Shaping a nanobody against a Rhodobacterales DNA primase

The target is DNA primase from Rhodobacterales, possibly a single domain of it: MRPMLIAAFCLLPVMAVAENPMCAPTGEIVALAVEARKSGEEGPAAITAITAEMTGDVALYAPAVQPLVDWVYSLDEAQLAEDVAGSYVTQCEAQ

The starting binder is a nanobody, numbered sequentially along its chain: EVQLLESGGGEVQPGGSLRLSCAASGFTVSDYTMSWYRQAPGKQREWVSVIDTDGSTYYAESVKGRFTISRDNAKNTLYLQMSSLRAEDTAVYYCVRLDIIYSGGFVSFIAYWGQGTLVTVKP

Predicted complex (target, then binder):
């Protein structure tokens, strides 16, 4: 057995090491919003449909559905052509 | 200063009803996404209900048909009407304001939590 005695010395702004658990689940909401918009679904209908699919741990983030859908639907076409959900998750994790 | 103060919790028999209130100050309730969360002893916090800025309401499956979220804009207060209460509804209930921040094509969230109000459903 090797005892690992080290590294209790934290330079703590360590709260900056904390994983942000909302980023992946809210990224899934963004991905669903992008698919709904590309398929021509109206924003209010997308909000209702996506909220109805919220189950398990993702349901914790159901209050974010409307704001994320509204945001995705506000993007211009050049922005929508990019990897919106991937970029969202990357930027969310960097916070 | 944003403040959220929950009240209306207490002890109730199975099948009973309670109305929770969340008195808000420092902002207008209808301008924000408002929600209720709960945390039962020894369990993770879970979402209960949300009312969106346009007034649309949504519920977790476990409370659908039994709980009603609403707001009274004149009193700047969020409500949760709970009925047909069950032992599994025993929890601390939290009022939550969700902020959305848009910056540089990016969105982020800040949640403001109240202190909570305890609901106990006795056997």
């Amino acid at each position: 057995m090797r005892p690992m005695l080290i590294a209790a010395f934290c330079l703590l702004p360590v709260m900056a090491v904390a994983e942000n658990p909302m980023c992946a689940p809210t990224g899934e909401i963004v991905a669903l919003a992008v698919e709904a918009r590309k398929s021509g679904e109206e924003g209010p209908a997308a909000i209702t449909a996506i909220t109805a699919e919220m189950t398990g741990d993702v349901a914790l983030y159901a209050p974010a559905v409307q704001p994320l859908v509204d945001w995705v639907y506000s993007l211009d076409e050049a922005q929508l052509a990019e990897d919106v959900a991937g970029s969202y998750v990357t930027q969310c994790e960097a916070q | 200063e944003v403040q959220l103060l929950e009240s209306g919790g207490g002890e109730v028999q199975p099948g009973g009803s309670l109305r929770l209130s969340c008195a808000a100050s420092g902002f207008t309730v209808s301008d924000y996404t408002m929600s209720w969360y709960r945390q039962a002893p020894g369990k993770q916090r879970e979402w209960v209900s949300v009312i969106d800025t346009d007034g649309s309401t949504y519920y977790a499956e476990s409370v659908k048909g039994r709980f009603t979220i609403s707001r009274d804009n004149a009193k700047n207060t969020l409500y949760l009407q709970m009925s047909s209460l069950r032992a599994e509804d025993t929890a601390v209930y939290y009022c939550v304001r969700l902020d959305i921040i848009y910056s540089g094509g990016f969105v982020s969230f800040i949640a403001y939590w109240g202190q909570g109000t305890l609901v106990t459903v006795k056997p």

All structures and outcomes here are computed, not measured in an experiment.

Suppose D to L at position 52, in CDR2, is introduced into the binder. What happens to binding? It probably weakens greatly. D52 rests against the target's Q66, and with leucine the model finds no reliable placement for the binder. A branched hydrocarbon may be a poor partner for that polar amide.

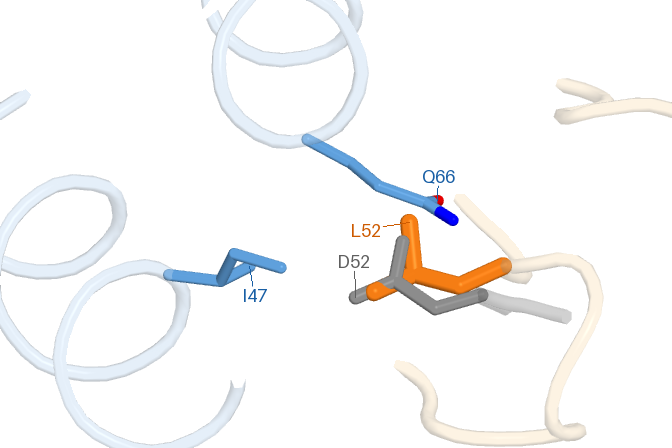
D to L at position 52, with the old side chain gray, the new one orange, and target residues I47 and Q66 blue. Here and below, any dashes link polar atoms that lie close in one sampled model; the text follows the consensus of the predictions, so the two can differ.

Where does T to F at position 33, in CDR1, stand relative to the incumbent, the best design so far? Far behind it in predicted binding. T33 only grazes the target's P63 and Q66, and the variant has no convincing bound arrangement. There may be too little room for a ring.

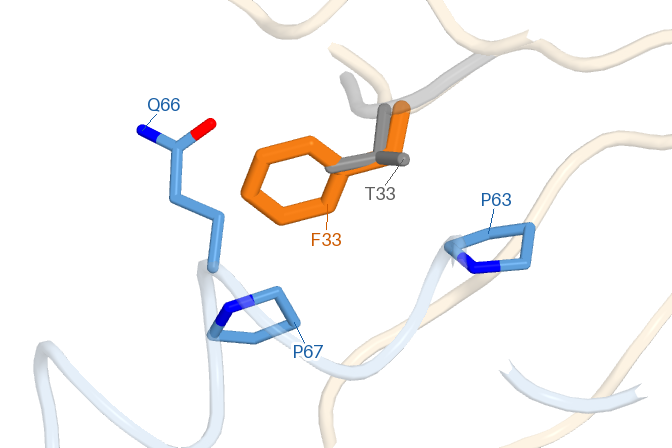
T to F at position 33, near target residues P63, Q66 and P67.

Is L to F at position 98, with F to I at position 109, an upgrade? No, it is a predicted downgrade, with no dependable docking. In CDR3, L98 meets the target's P63, while F109 covers its M22, A64, P67 and L68. Both replacements stay hydrophobic, which suggests that shape matters, though neither can be blamed alone.

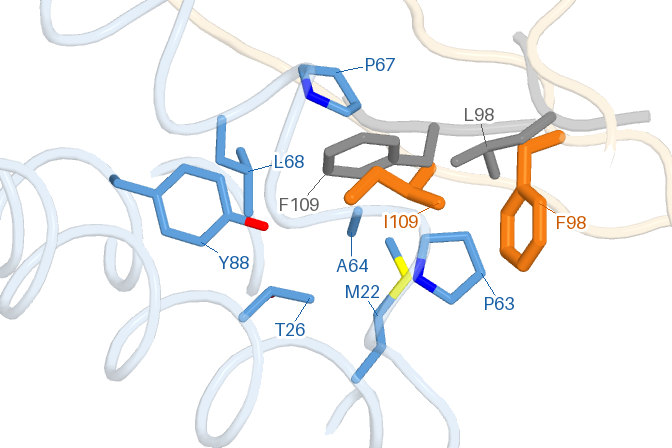
L to F at position 98 and F to I at position 109, with target residues including M22, P63, P67 and L68.

Is Y to D at position 58, with G to V at position 105, tolerated? No, much of the predicted affinity is lost, and the binder's placement becomes uncertain. Y58 lies against the target's I47 and T51 and hydrogen-bonds to its T48, while G105 brushes its W71. Losing the ring or crowding the loop could each be responsible.

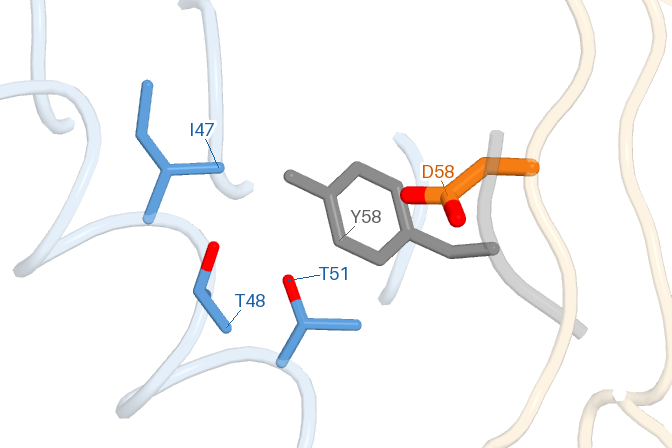
Y to D at position 58, near target residues I47, T48 and T51.

What is the likely effect of G to S at position 105 with S to N at position 108? Likely a large loss in binding. The original residues only skim the target's W71 and Q95, respectively, and the variant gives no trustworthy complex, so the contacts do not explain the result.

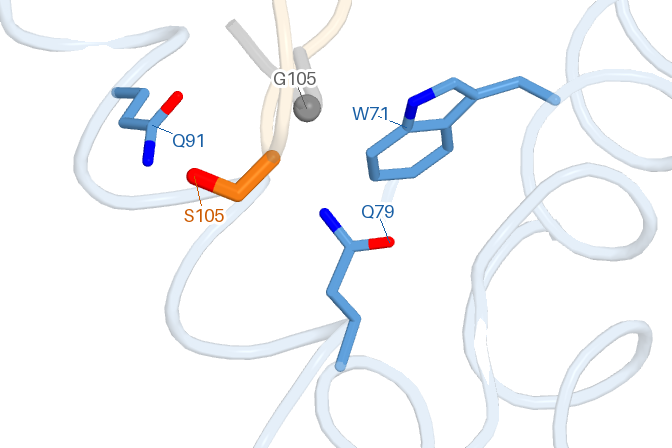
G to S at position 105, near target residues W71, Q79 and Q91.

Does L to V at position 98 weaken the interaction? Yes, it is predicted to weaken sharply, leaving no well-defined binding mode. Leucine reaches the target's P63, and valine, shorter and branched nearer the backbone, may be unable to cover that nonpolar ring.

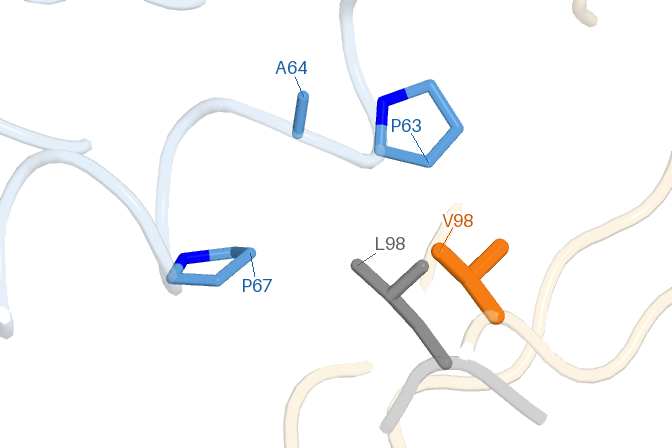
L to V at position 98, near target residues P63, A64 and P67.

Suppose the binder takes D to R at position 52 and F to Y at position 106. What happens to binding? It probably weakens. R52 still meets the target's Q66, and the ring at 106 keeps the target's Q91 and C92 while trading Q95 for Y88. The charge reversal may be unfavorable, but this round cannot separate the two replacements.

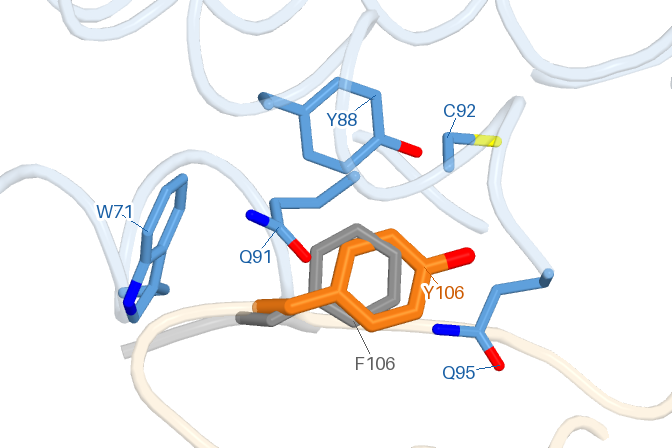
F to Y at position 106, near target residues Y88, Q91, C92 and Q95.

Where does G to S at position 105, on its own, stand? Ahead in predicted binding, so it succeeds the starting design as the incumbent. Serine keeps a faint touch on the target's W71 and adds one on Q91, while the binder's D54 gains a hydrogen bond to the target's Q66. Being less flexible than glycine, serine may steady the loop. The earlier paired loss now points to N108, alone or in combination.

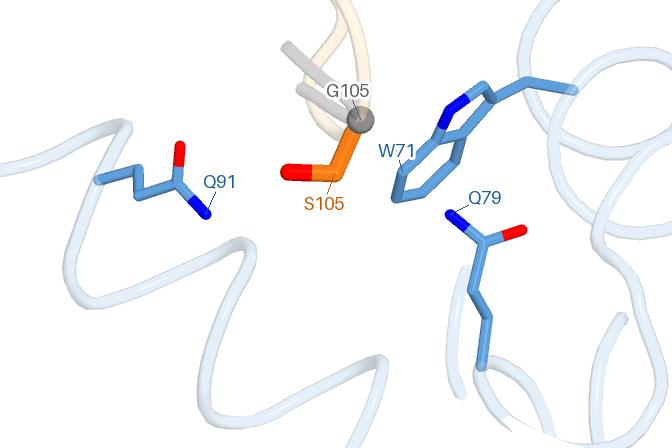
G to S at position 105, beside target residues W71, Q79 and Q91.

Is S to N at position 105 an upgrade? No, it is predicted to be a sideways move, and serine stays. Both small polar side chains merely graze the target's W71 and Q91, so the amide appears to add little.

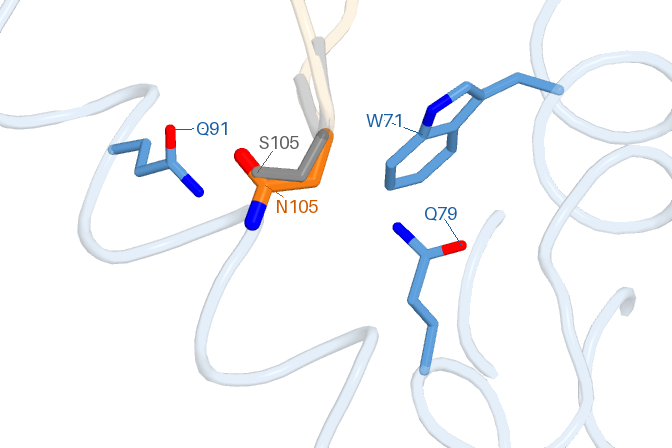
S to N at position 105, near target residues W71, Q79 and Q91.

Is Y to R at position 58, with V to I at position 107, tolerated? Yes, predicted affinity even improves, and both are carried forward. R58 keeps the packing against the target's I47 and T51 and hydrogen-bonds to its T51 and A62 backbone. I107, one carbon larger, extends its reach from the target's W71 and Y88 to include the nonpolar P67 and L68. The binder's S56 also gains a hydrogen bond to the target's Q66. Either replacement could account for the gain.

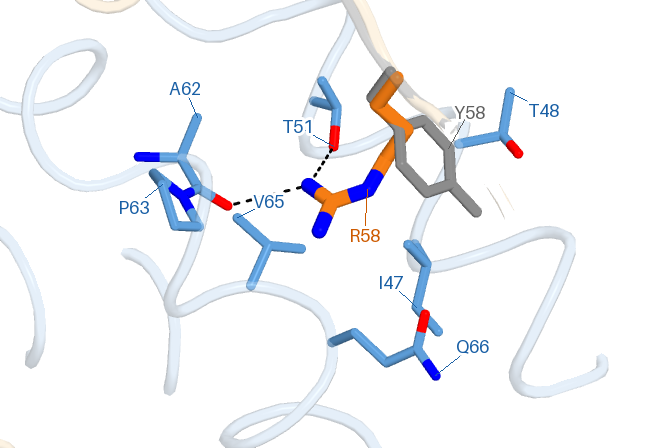
Y to R at position 58, near target residues I47, T51 and A62.

What is the likely effect of S to M at position 105? Likely no real change, so the incumbent stands. Methionine reaches the target's Q79, but the binder's S56 loses its bond to Q66, and F106 comes away from the target's Y88 and C92. Gains and losses may cancel.

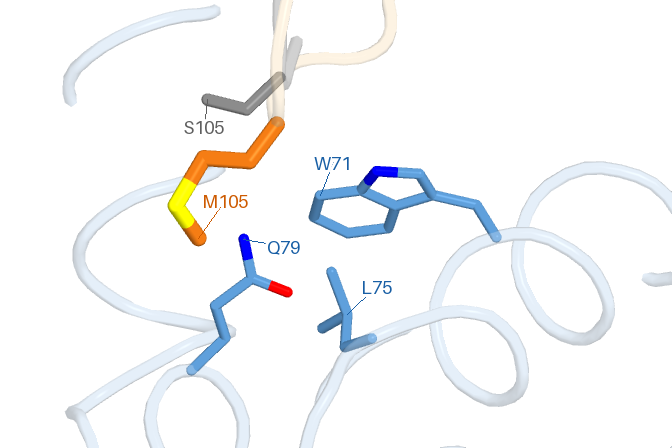
S to M at position 105, near target residues W71, L75 and Q79.

Does V to A at position 50, with Y to P at position 102, weaken the interaction? Yes, severely, in the prediction. V50 covers the target's P63 and Y102 its W71, and neither successor holds a lasting contact. Hydrogen bonds to the target's Q66 pass from the binder's D54 and S56 to its T33 and T53 backbone. That rearrangement apparently cannot make up for the lost packing, and proline may also distort CDR3.

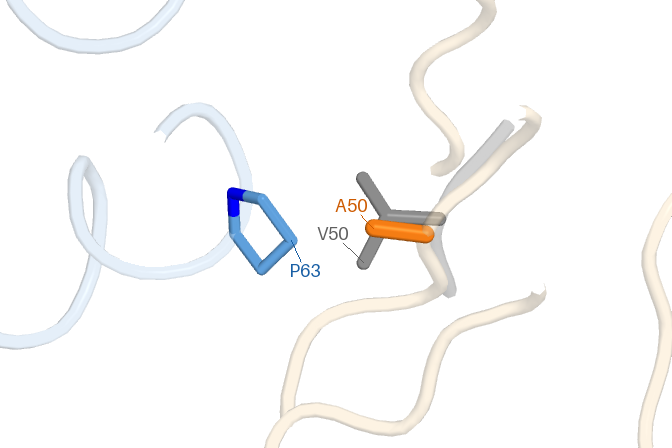
V to A at position 50, beside target residue P63.

Suppose D to Y at position 52 is introduced with R to Y at position 58. What happens to binding? It likely improves, and this becomes the incumbent. Where aspartate meets only the target's Q66, Y52 spreads over its P63, Q66 and P67 and hydrogen-bonds to the backbone of A62 and P63. Y58 gives up arginine's hydrogen bonds for one to the target's T48. Tyrosine's broad ring and polar tip seem to suit both sites, though the credit cannot be divided.

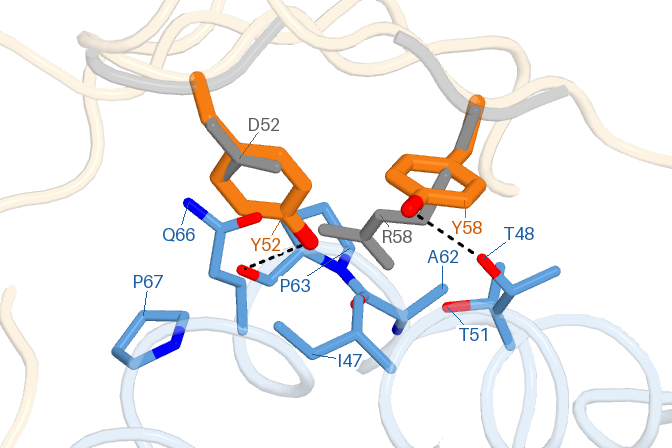
D to Y at position 52 and R to Y at position 58, with target residues including T48, A62, P63 and Q66.

Where does I to L at position 100, with F to Y at position 106, stand? Level with the incumbent in predicted binding, so neither is kept. Leucine meets the target's P67 as isoleucine does. Y106 adds the target's Q95, while the binder's I107 loses touch with Y88, plausibly an even trade.

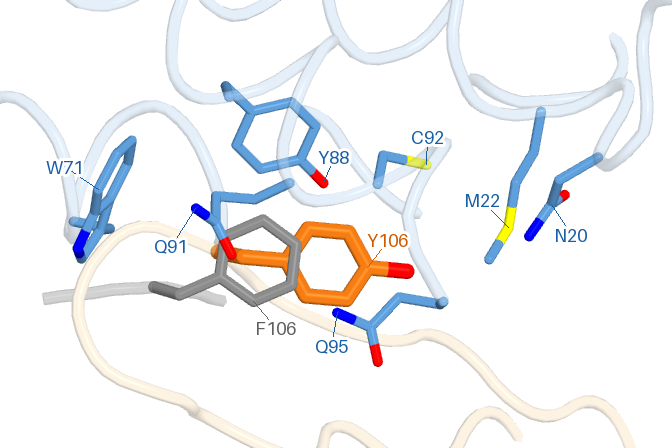
F to Y at position 106, beside target residues Y88, Q91, C92 and Q95.

Is Y to D at position 52, with S to G at position 108, an upgrade? No, it is a steep predicted downgrade. D52 retains only the target's Q66, the binder shifts, and its D54 and S56 lose their hydrogen bonds to that glutamine. Position 108 has no stable contact either way, so the missing tyrosine is the likelier cause, although glycine could loosen the loop.

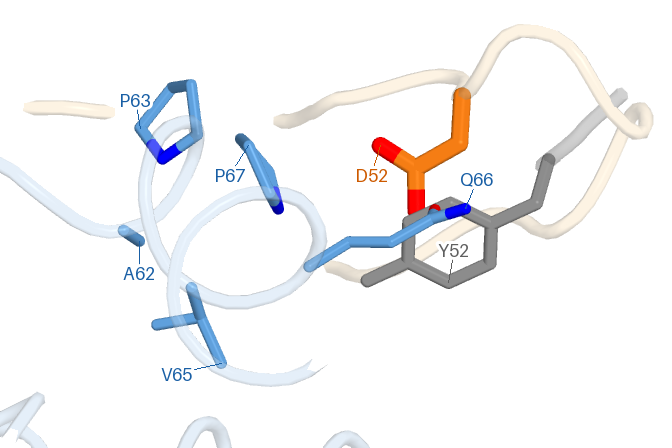
Y to D at position 52, near target residues A62, P63, Q66 and P67.

Is F to G at position 106 tolerated? Yes, with predicted affinity about unchanged, and the incumbent stays. Packing against the target's Y88, Q91 and C92 gives way to glancing contact with its W71 and Q91, and the binder's D54 loses its bond to Q66. A residue can evidently touch several neighbors yet contribute little.

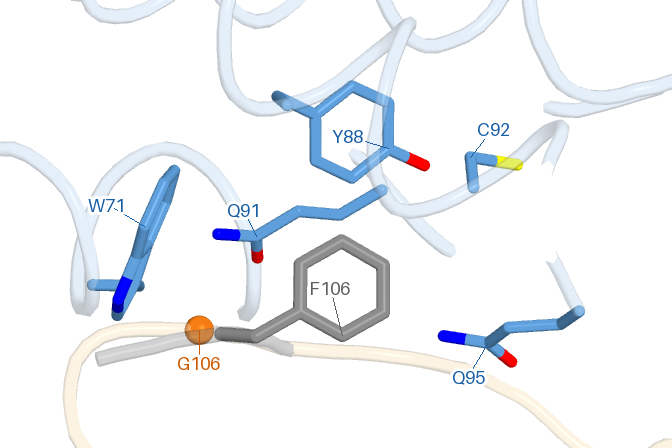
F to G at position 106, near target residues W71, Y88, Q91 and C92.

What is the likely effect of S to M at position 105 on the present incumbent? Again, likely no real change, and serine remains. Methionine settles against the target's L75 and Q79, whereas serine skims its W71 and Q79. The cost of ordering a long, flexible side chain may offset the extra packing.

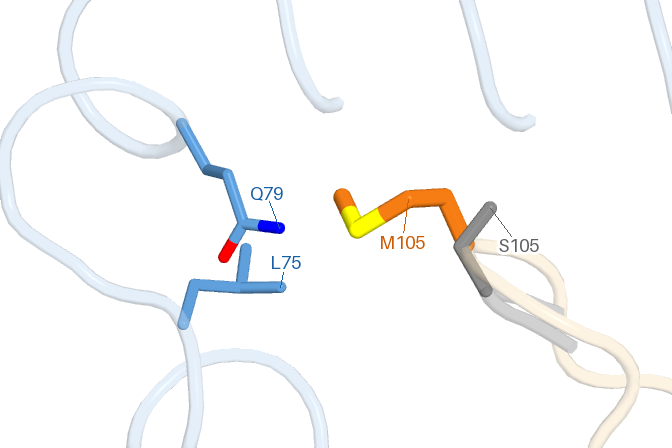
S to M at position 105, beside target residues L75 and Q79.

Does D to Q at position 54 weaken the interaction? No, the modelled interaction is essentially unaffected, and aspartate is retained. Both residues hydrogen-bond to the target's Q66, suggesting that the negative charge is unnecessary.

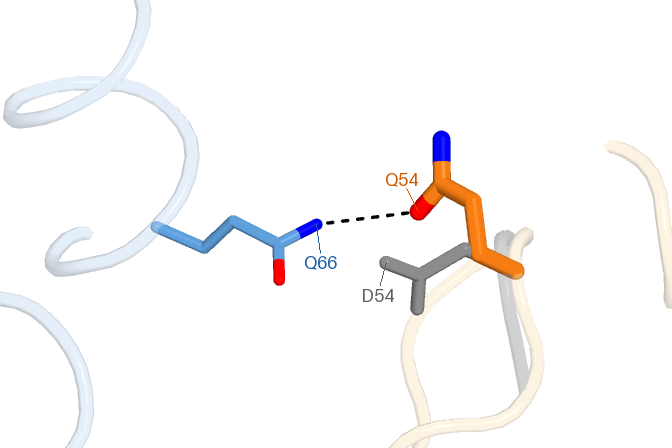
D to Q at position 54, beside target residue Q66.

Suppose Y to W at position 52 is introduced. What happens to binding? It probably weakens, so tyrosine stays. Tryptophan keeps the target's P63 and Q66 but loses its P67 and the bond to the A62 backbone. It also reaches the target's I47, which the binder's Y58 no longer touches, so the larger ring may crowd its neighbor.

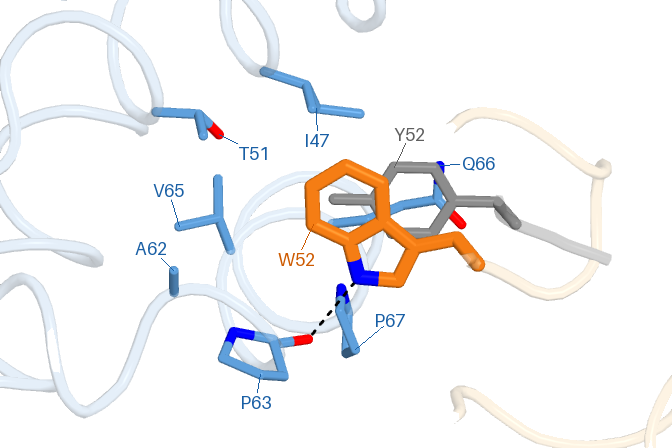
Y to W at position 52, near target residues I47, A62, P63, Q66 and P67.

The best design comes from the thirteenth round and is predicted to bind far better than the start. It carries D to Y at position 52, G to S at position 105 and V to I at position 107, with position 58 back at tyrosine.

Its sequence is: EVQLLESGGGEVQPGGSLRLSCAASGFTVSDYTMSWYRQAPGKQREWVSVIYTDGSTYYAESVKGRFTISRDNAKNTLYLQMSSLRAEDTAVYYCVRLDIIYSGSFISFIAYWGQGTLVTVKP

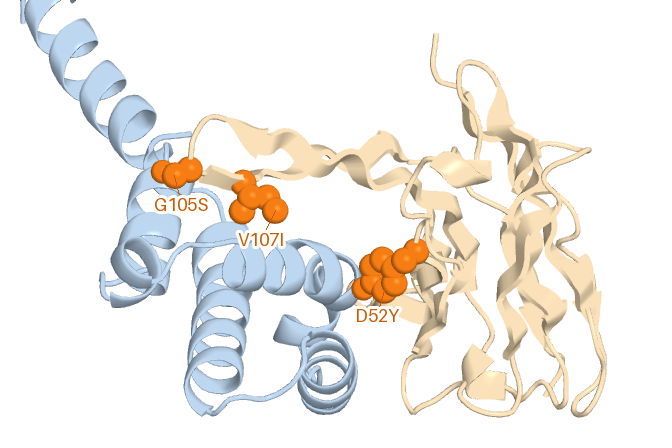
The final complex, with the target pale blue, the binder pale orange, and side chains that differ from the start as orange spheres.

The predictions favor a binder that covers the target's helical surface from L60 to W71 with well-fitted nonpolar side chains. The binder's Y37, W47, V50 and L98 gather around the target's P63, while I100, Y102, I107 and F109 cover the target's patch of P67, L68 and W71. Tyrosine is the favored residue among those tried at position 52, where it combines packing with hydrogen bonds to the target's backbone. It is accompanied by tyrosine at 58, against the target's I47, T48 and T51, and by polar residues at 54 and 56 facing its Q66. Serine outperforms glycine at 105, with asparagine and methionine about as good as serine, and position 106 is forgiving.

The predictions disfavor leucine or tryptophan at 52, phenylalanine at 33 and valine at 98. Less certainly, because the evidence comes from paired replacements, they also argue against a charged residue at 52, aspartate at 58, trimming the side chains at 50, 102 or 109, and replacing S108.